Interviewer: What does the surface of the target covered by this nanobody look like?

Designer: It combines two helical stretches, with leucines, glutamines and a threonine facing the binder, and a strand near the end of the chain whose backbone is open to hydrogen bonding. Loop residues border the strand. The nanobody meets this surface with all three of its CDR loops and part of its framework.

Interviewer: The target is a polymerase nucleotidyl transferase domain-containing protein from Cyanobacteriota, possibly one domain of it. Here are the two chains, each numbered sequentially from its first residue.
Target: MSHSPKSLPILQQITEKQSQIEELCQRNQVARLELFGSATSNRFSETASDVDFLVEFAINTPHGAADRFFGLKQGLSELLGYTIDLVEIQTIKNPYFLEAIAPQRLQIYGT
Starting nanobody: EVQLVESGGGVVQPGGSLRLSCVASRILSELKITAWYRQTPGNQRDWLATITYDGDSIYADSVKGRFTVSRDNAKNTVYLQMNSLRPEDTALYYCRDLRTGYWGQGTLVTVSS

Designer: Everything discussed here, structures and binding outcomes alike, is a computed prediction, and nothing has been measured. The starting design is the first reference, and a candidate replaces it only by ranking higher.

Interviewer: The first candidate carries Arg96Asp, in the binder's CDR3. How does it fare?

Designer: It ranks far lower, so the reference stays. The binder's Arg96 hydrogen-bonds to the target's Gln18 and to the backbone of the target's Gln107 and Ile108. With aspartate, the model no longer settles on a trustworthy pose. A likely reason is the reversal of charge, which puts a short acidic group where a long basic one makes those bonds.

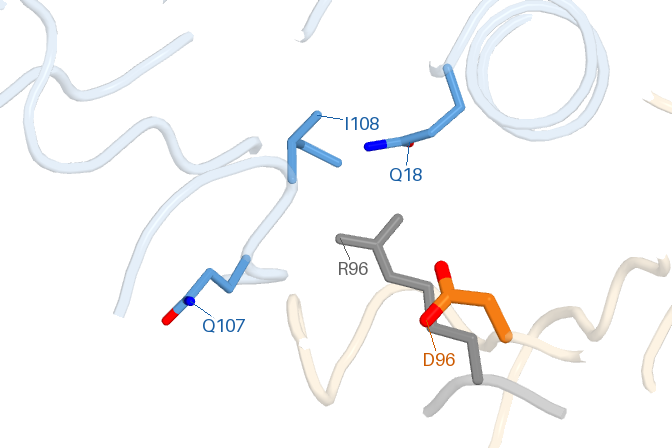
Arg96Asp in the binder, with the old side chain in gray, the new one in orange and the target's Gln18, Gln107 and Ile108 in blue. These views use one predicted model apiece and draw its polar contacts as dashes; only those that persist from model to model count as bonds in the text.

Interviewer: Next come two substitutions together, Leu98Ser and Arg99Trp, side by side in CDR3. What happens?

Designer: The pair is a far poorer predicted binder, and the reference is unchanged. The binder's Leu98 lies against the target's Thr15, while its backbone bonds to the backbone of the target's Gln107. Its neighbor Arg99 contacts the target's Pro103 and hydrogen-bonds to that residue's backbone. Neither new side chain has a reliable placement. Serine gives up nonpolar bulk and tryptophan gives up a positive charge, but the pair can't show which loss matters more.

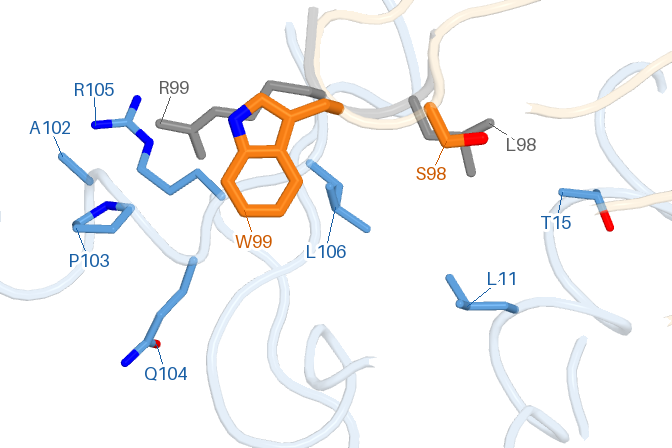
Leu98Ser and Arg99Trp laid onto the earlier design's pose, near the target's Leu11, Thr15, Ala102, Pro103, Gln104, Arg105 and Leu106.

Interviewer: Then Leu98Thr appears alone. Does that position tolerate threonine?

Designer: Not in the predictions: the candidate ranks far lower and is dropped. Leucine's contact with the target's Thr15 and the backbone pairing with the target's Gln107 can no longer be modelled with confidence. This is a single substitution, so the drop belongs to position 98. Threonine is smaller and more polar than leucine, which probably makes it a weaker partner here.

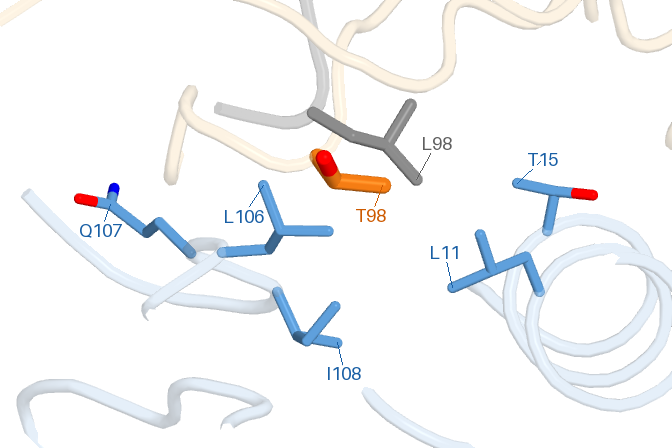
Leu98Thr in the binder, with the target's Leu11, Thr15, Leu106, Gln107 and Ile108.

Interviewer: The same two neighbors change again in the following candidate, as Leu98Glu with Arg99Met. Where does it land?

Designer: Far below the reference, which remains in place. At the start, the binder's Leu98 sits by the target's Thr15 and its Arg99 bonds to the backbone of the target's Pro103; neither contact survives in a dependable model. Glutamate brings a charge to a nonpolar position, and methionine removes one from a basic position. Either could contribute, and the result doesn't separate them.

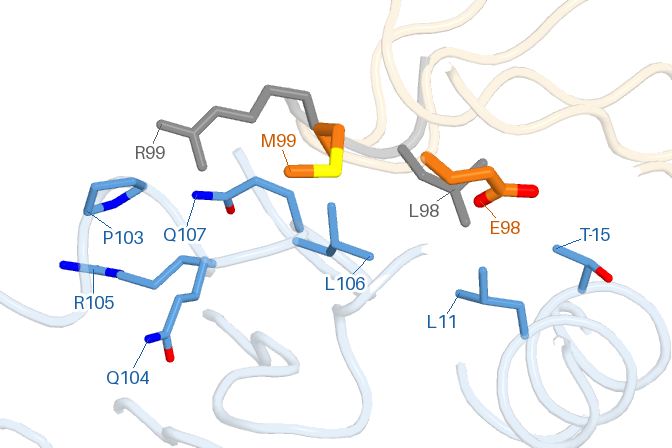
Leu98Glu and Arg99Met laid onto the earlier design's pose, near the target's Leu11, Thr15, Pro103, Gln104, Arg105, Leu106 and Gln107.

Interviewer: Back to position 96, now with Arg96Thr. What does a small, neutral side chain do there?

Designer: It makes a far poorer predicted binder, and the reference holds. The arginine's bonds to the target's Gln18 and to the backbone of Gln107 and Ile108 have no confident replacement. Threonine is polar, but it is short and uncharged, so it probably can't stand in for arginine's reach and charge.

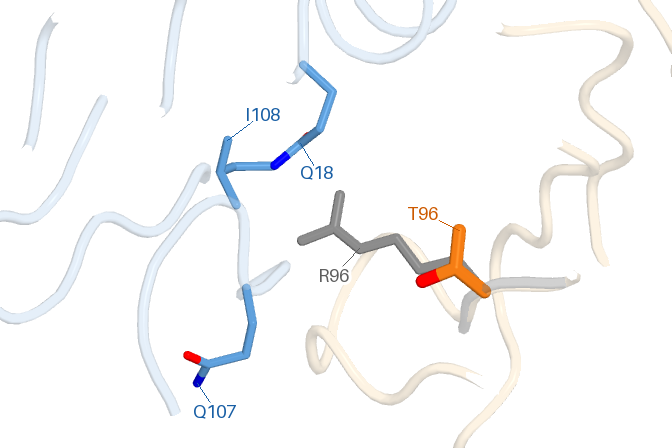
Arg96Thr laid onto the earlier design's pose, beside the target's Gln18, Gln107 and Ile108.

Interviewer: And Arg96Lys, which keeps the positive charge?

Designer: This candidate ranks about level with the reference, so it isn't carried forward. Lysine still hydrogen-bonds to the target's Gln18 and to the backbone of its Ile108, though the bond to the backbone of Gln107 is gone. Elsewhere, the binder's framework Trp103 now rests on the target's Gln18. A long, positively charged side chain seems to be what the position needs, and lysine supplies one.

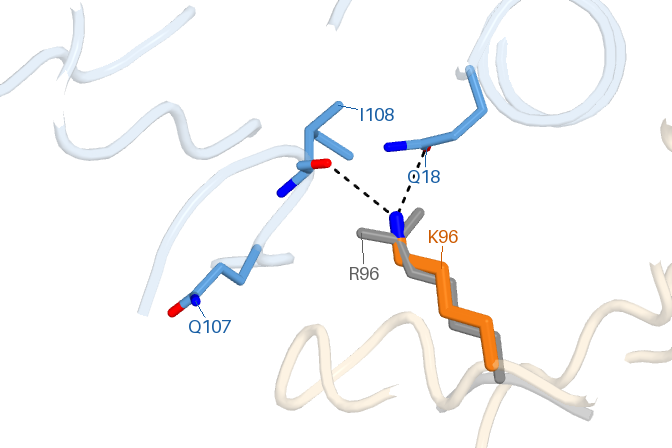
Arg96Lys in the binder, with the target's Gln18, Gln107 and Ile108.

Interviewer: The next substitution moves to CDR2: Asp56Val. What does it do?

Designer: It ranks far lower, and the reference stays. The contacts don't explain such a large drop, since the binder's Asp56 only grazes the target's Leu8. Valine removes a negative charge, and the model loses its confident pose, but why that charge would matter so much is unclear.

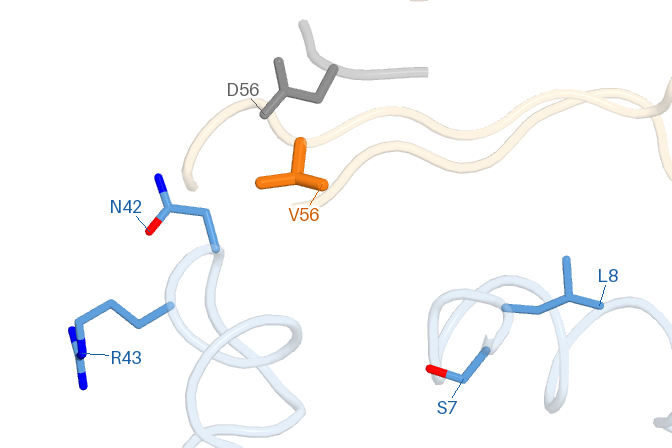
Asp56Val in the binder, with the target's Ser7, Leu8, Asn42 and Arg43.

Interviewer: Now Ile33Thr in CDR1 comes together with Ile58Thr in CDR2. How does the pair do?

Designer: It ranks higher and becomes the new reference. The binder's residue 33 keeps its contact with the target's Leu11 but loses the one with Leu106. Residue 58 stays against the target's Leu8 and Gln12 and adds a hydrogen bond to Gln12. Around them, the binder's Ala35 now meets the target's Thr15, Leu98 reaches Leu106 and Trp103 touches Gln18, while Gln44 lets go of Ser19. The new bond may help, since threonine adds a polar group, but credit can't be divided between the two substitutions.

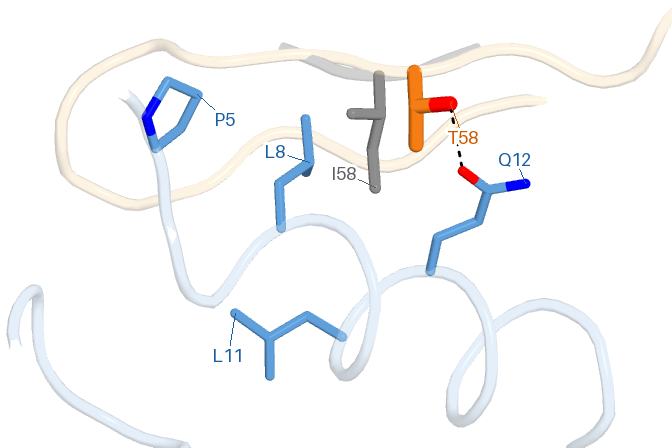
Ile58Thr in the binder, with the target's Pro5, Leu8, Leu11 and Gln12.

Interviewer: On that new reference, Gly101Arg alters a CDR3 glycine. What is the result?

Designer: A far poorer predicted binder, so the reference carries on. The binder's Gly101 makes only slight contact with the target's Gln107, so little direct contact is at stake. Arginine is much larger than glycine, and the loop may have no room for it.

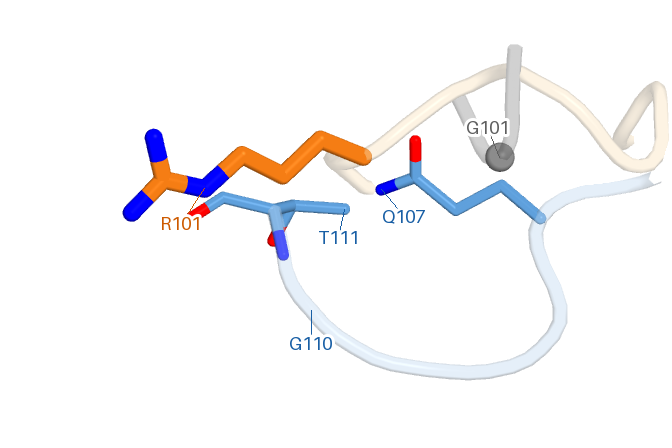
Gly101Arg laid onto the earlier design's pose, near the target's Gln107, Gly110 and Thr111.

Interviewer: Does Gly101Leu, with an uncharged side chain, behave differently?

Designer: No, it also ranks far lower and is set aside. Again the glycine's light touch on the target's Gln107 says little by itself. Because a charged and an uncharged side chain both fail, size looks like the more probable problem.

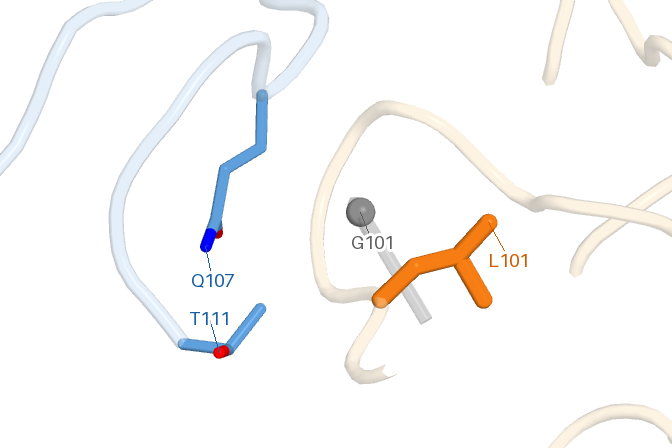
Gly101Leu laid onto the earlier design's pose, near the target's Gln107 and Thr111.

Interviewer: Arg99Val now changes position 99 by itself. What follows?

Designer: The candidate drops far down the ranking, leaving the reference as it is. In this reference, the binder's Arg99 makes only light contact with the target's Arg105, Leu106 and Gln107, so the contacts alone don't account for the size of the fall. Valine is shorter and has no charge, and either difference could be behind it.

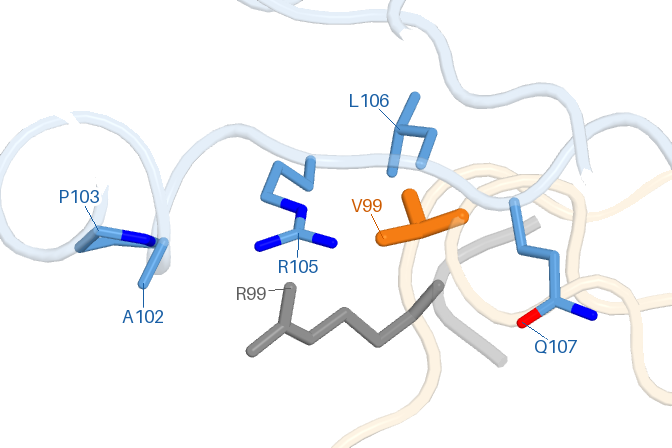
Arg99Val laid onto the earlier design's pose, near the target's Ala102, Pro103, Arg105, Leu106 and Gln107.

Interviewer: Position 98 returns with Leu98His. Can a ring replace leucine?

Designer: The prediction says no: histidine ranks far lower, and the reference is kept. The binder's Leu98 now lies against the target's Thr15, Leu106 and Ile108, with its backbone still paired to that of Gln107. Histidine has bulk but is more polar, which probably suits these largely nonpolar neighbors poorly.

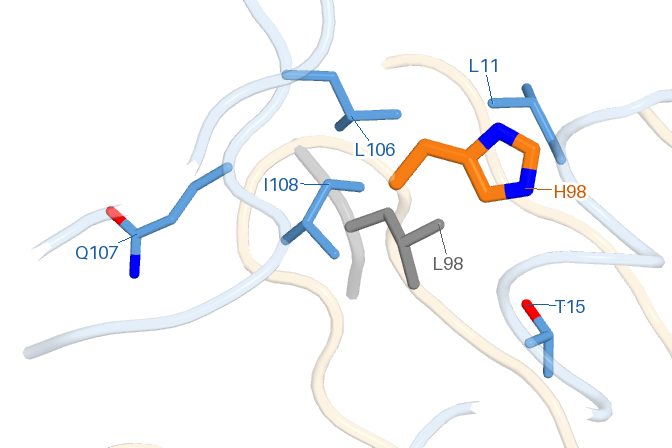
Leu98His in the binder, with the target's Leu11, Thr15, Leu106, Gln107 and Ile108.

Interviewer: Next is Thr33Val in CDR1, at a position that has already changed once. Where does it rank?

Designer: Higher, so valine joins the reference. The contact list doesn't show why: threonine sits on the target's Leu11, whereas valine only brushes Leu11 and Leu106, and the binder's Asp56 loses a contact with the target's Pro5. One plausible reason is polarity, because valine is close to threonine in size but nonpolar, like the two leucines it faces.

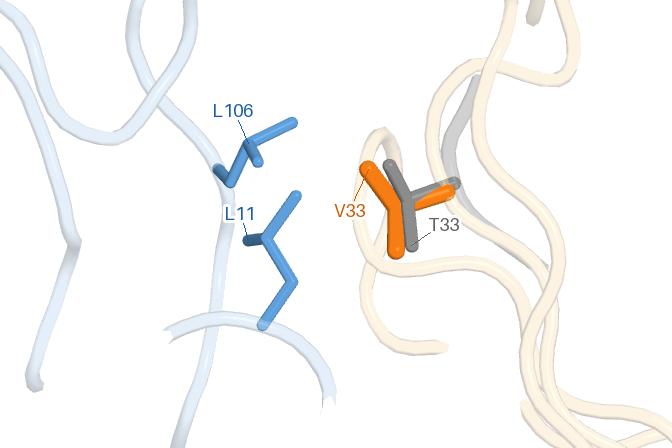
Thr33Val in the binder, with the target's Leu11 and Leu106.

Interviewer: The matching substitution in CDR2 is Thr58Val. What does it bring?

Designer: It is a better predicted binder and becomes the reference. Valine stays against the target's Leu8 and Gln12 but gives up threonine's hydrogen bond to Gln12, and the binder's Arg96 loses its bond to the target's Gln18. Despite both losses the rank rises, perhaps because a nonpolar side chain suits Leu8 better.

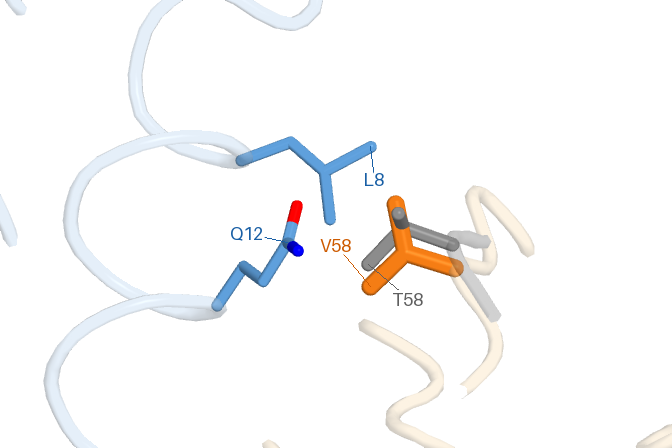
Thr58Val in the binder, with the target's Leu8 and Gln12.

Interviewer: Then Val33Thr and Thr50Ile arrive together, in CDR1 and CDR2. What is the outcome?

Designer: The pair ranks far lower, and the reference keeps Val33 and Thr50. The binder's Val33 lies on the target's Leu11, and its Thr50 both touches and hydrogen-bonds to the target's Thr15. Isoleucine can't make a side-chain hydrogen bond, which may be part of the trouble. Threonine at 33 was accepted in an earlier reference, but this pair doesn't isolate either change.

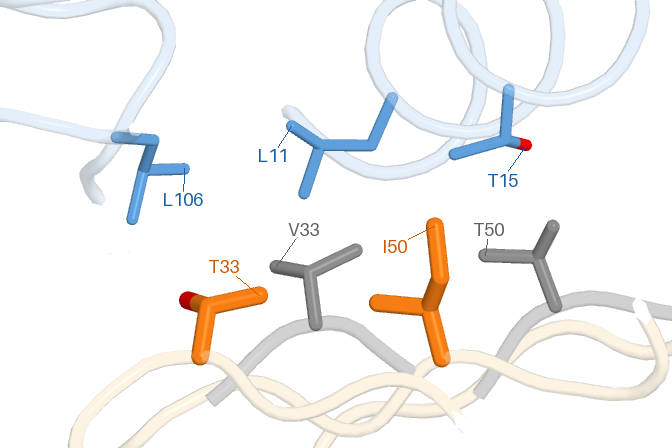
Val33Thr and Thr50Ile in the binder, with the target's Leu11, Thr15 and Leu106.

Interviewer: What about Tyr53Ala, also in CDR2?

Designer: It ranks about even with the reference and isn't adopted. Neither tyrosine nor alanine holds a lasting contact with the target, which fits the lack of change: a large aromatic ring is lost, but not from the interface.

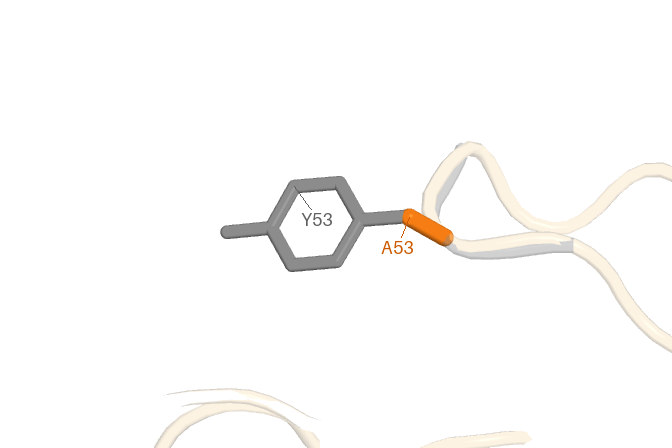
Tyr53Ala in the binder, with no target residue close enough to be drawn.

Interviewer: And Thr50His, which changes position 50 alone?

Designer: That is a far poorer predicted binder, so the reference stands. The threonine's contact and hydrogen bond with the target's Thr15 have no dependable successor. Histidine can form hydrogen bonds too, so its larger size is the likelier obstacle.

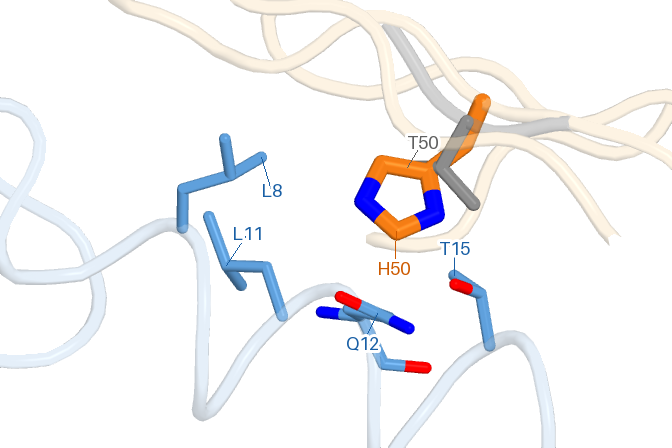
Thr50His laid onto the earlier design's pose, near the target's Leu8, Leu11, Gln12 and Thr15.

Interviewer: That was the last candidate. Which design stands at the end?

Designer: The reference with valine at both 33 and 58, which differs from the start only there. It ranks far higher than the starting design, and its modelled interface is moderately confident.
Final nanobody: EVQLVESGGGVVQPGGSLRLSCVASRILSELKVTAWYRQTPGNQRDWLATITYDGDSVYADSVKGRFTVSRDNAKNTVYLQMNSLRPEDTALYYCRDLRTGYWGQGTLVTVSS

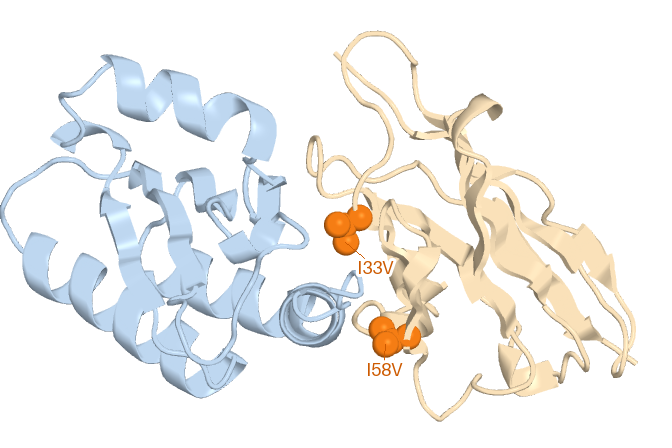
The whole final complex, with the target in pale blue, the binder in pale orange and the side chains that differ from the start as orange spheres.

Interviewer: So what does this target want from a binder?

Designer: The predictions favor a nonpolar center with polar anchors around it. At binder position 98, keep leucine against the target's Leu106 and Ile108: threonine and histidine each fail alone, and serine and glutamate fail in pairs. At 33 and 58, valine ranks best, facing the target's Leu11 and Leu8, though the first step away from isoleucine changed both positions at once.

Position 96 needs a long, positive side chain for the backbone of the target's Ile108; lysine matches arginine, while aspartate and threonine don't. Arginine is also favored at 99, where valine alone fails and the tryptophan and methionine results are tied to changes at 98. Keep threonine at 50, beside the target's Thr15: histidine fails alone, and isoleucine fails only in a pair.

Avoid adding a side chain at Gly101, and leave Asp56 alone, even though its contacts don't explain its importance. Tyr53 looks free to change. Whether any of these designs really binds remains unknown.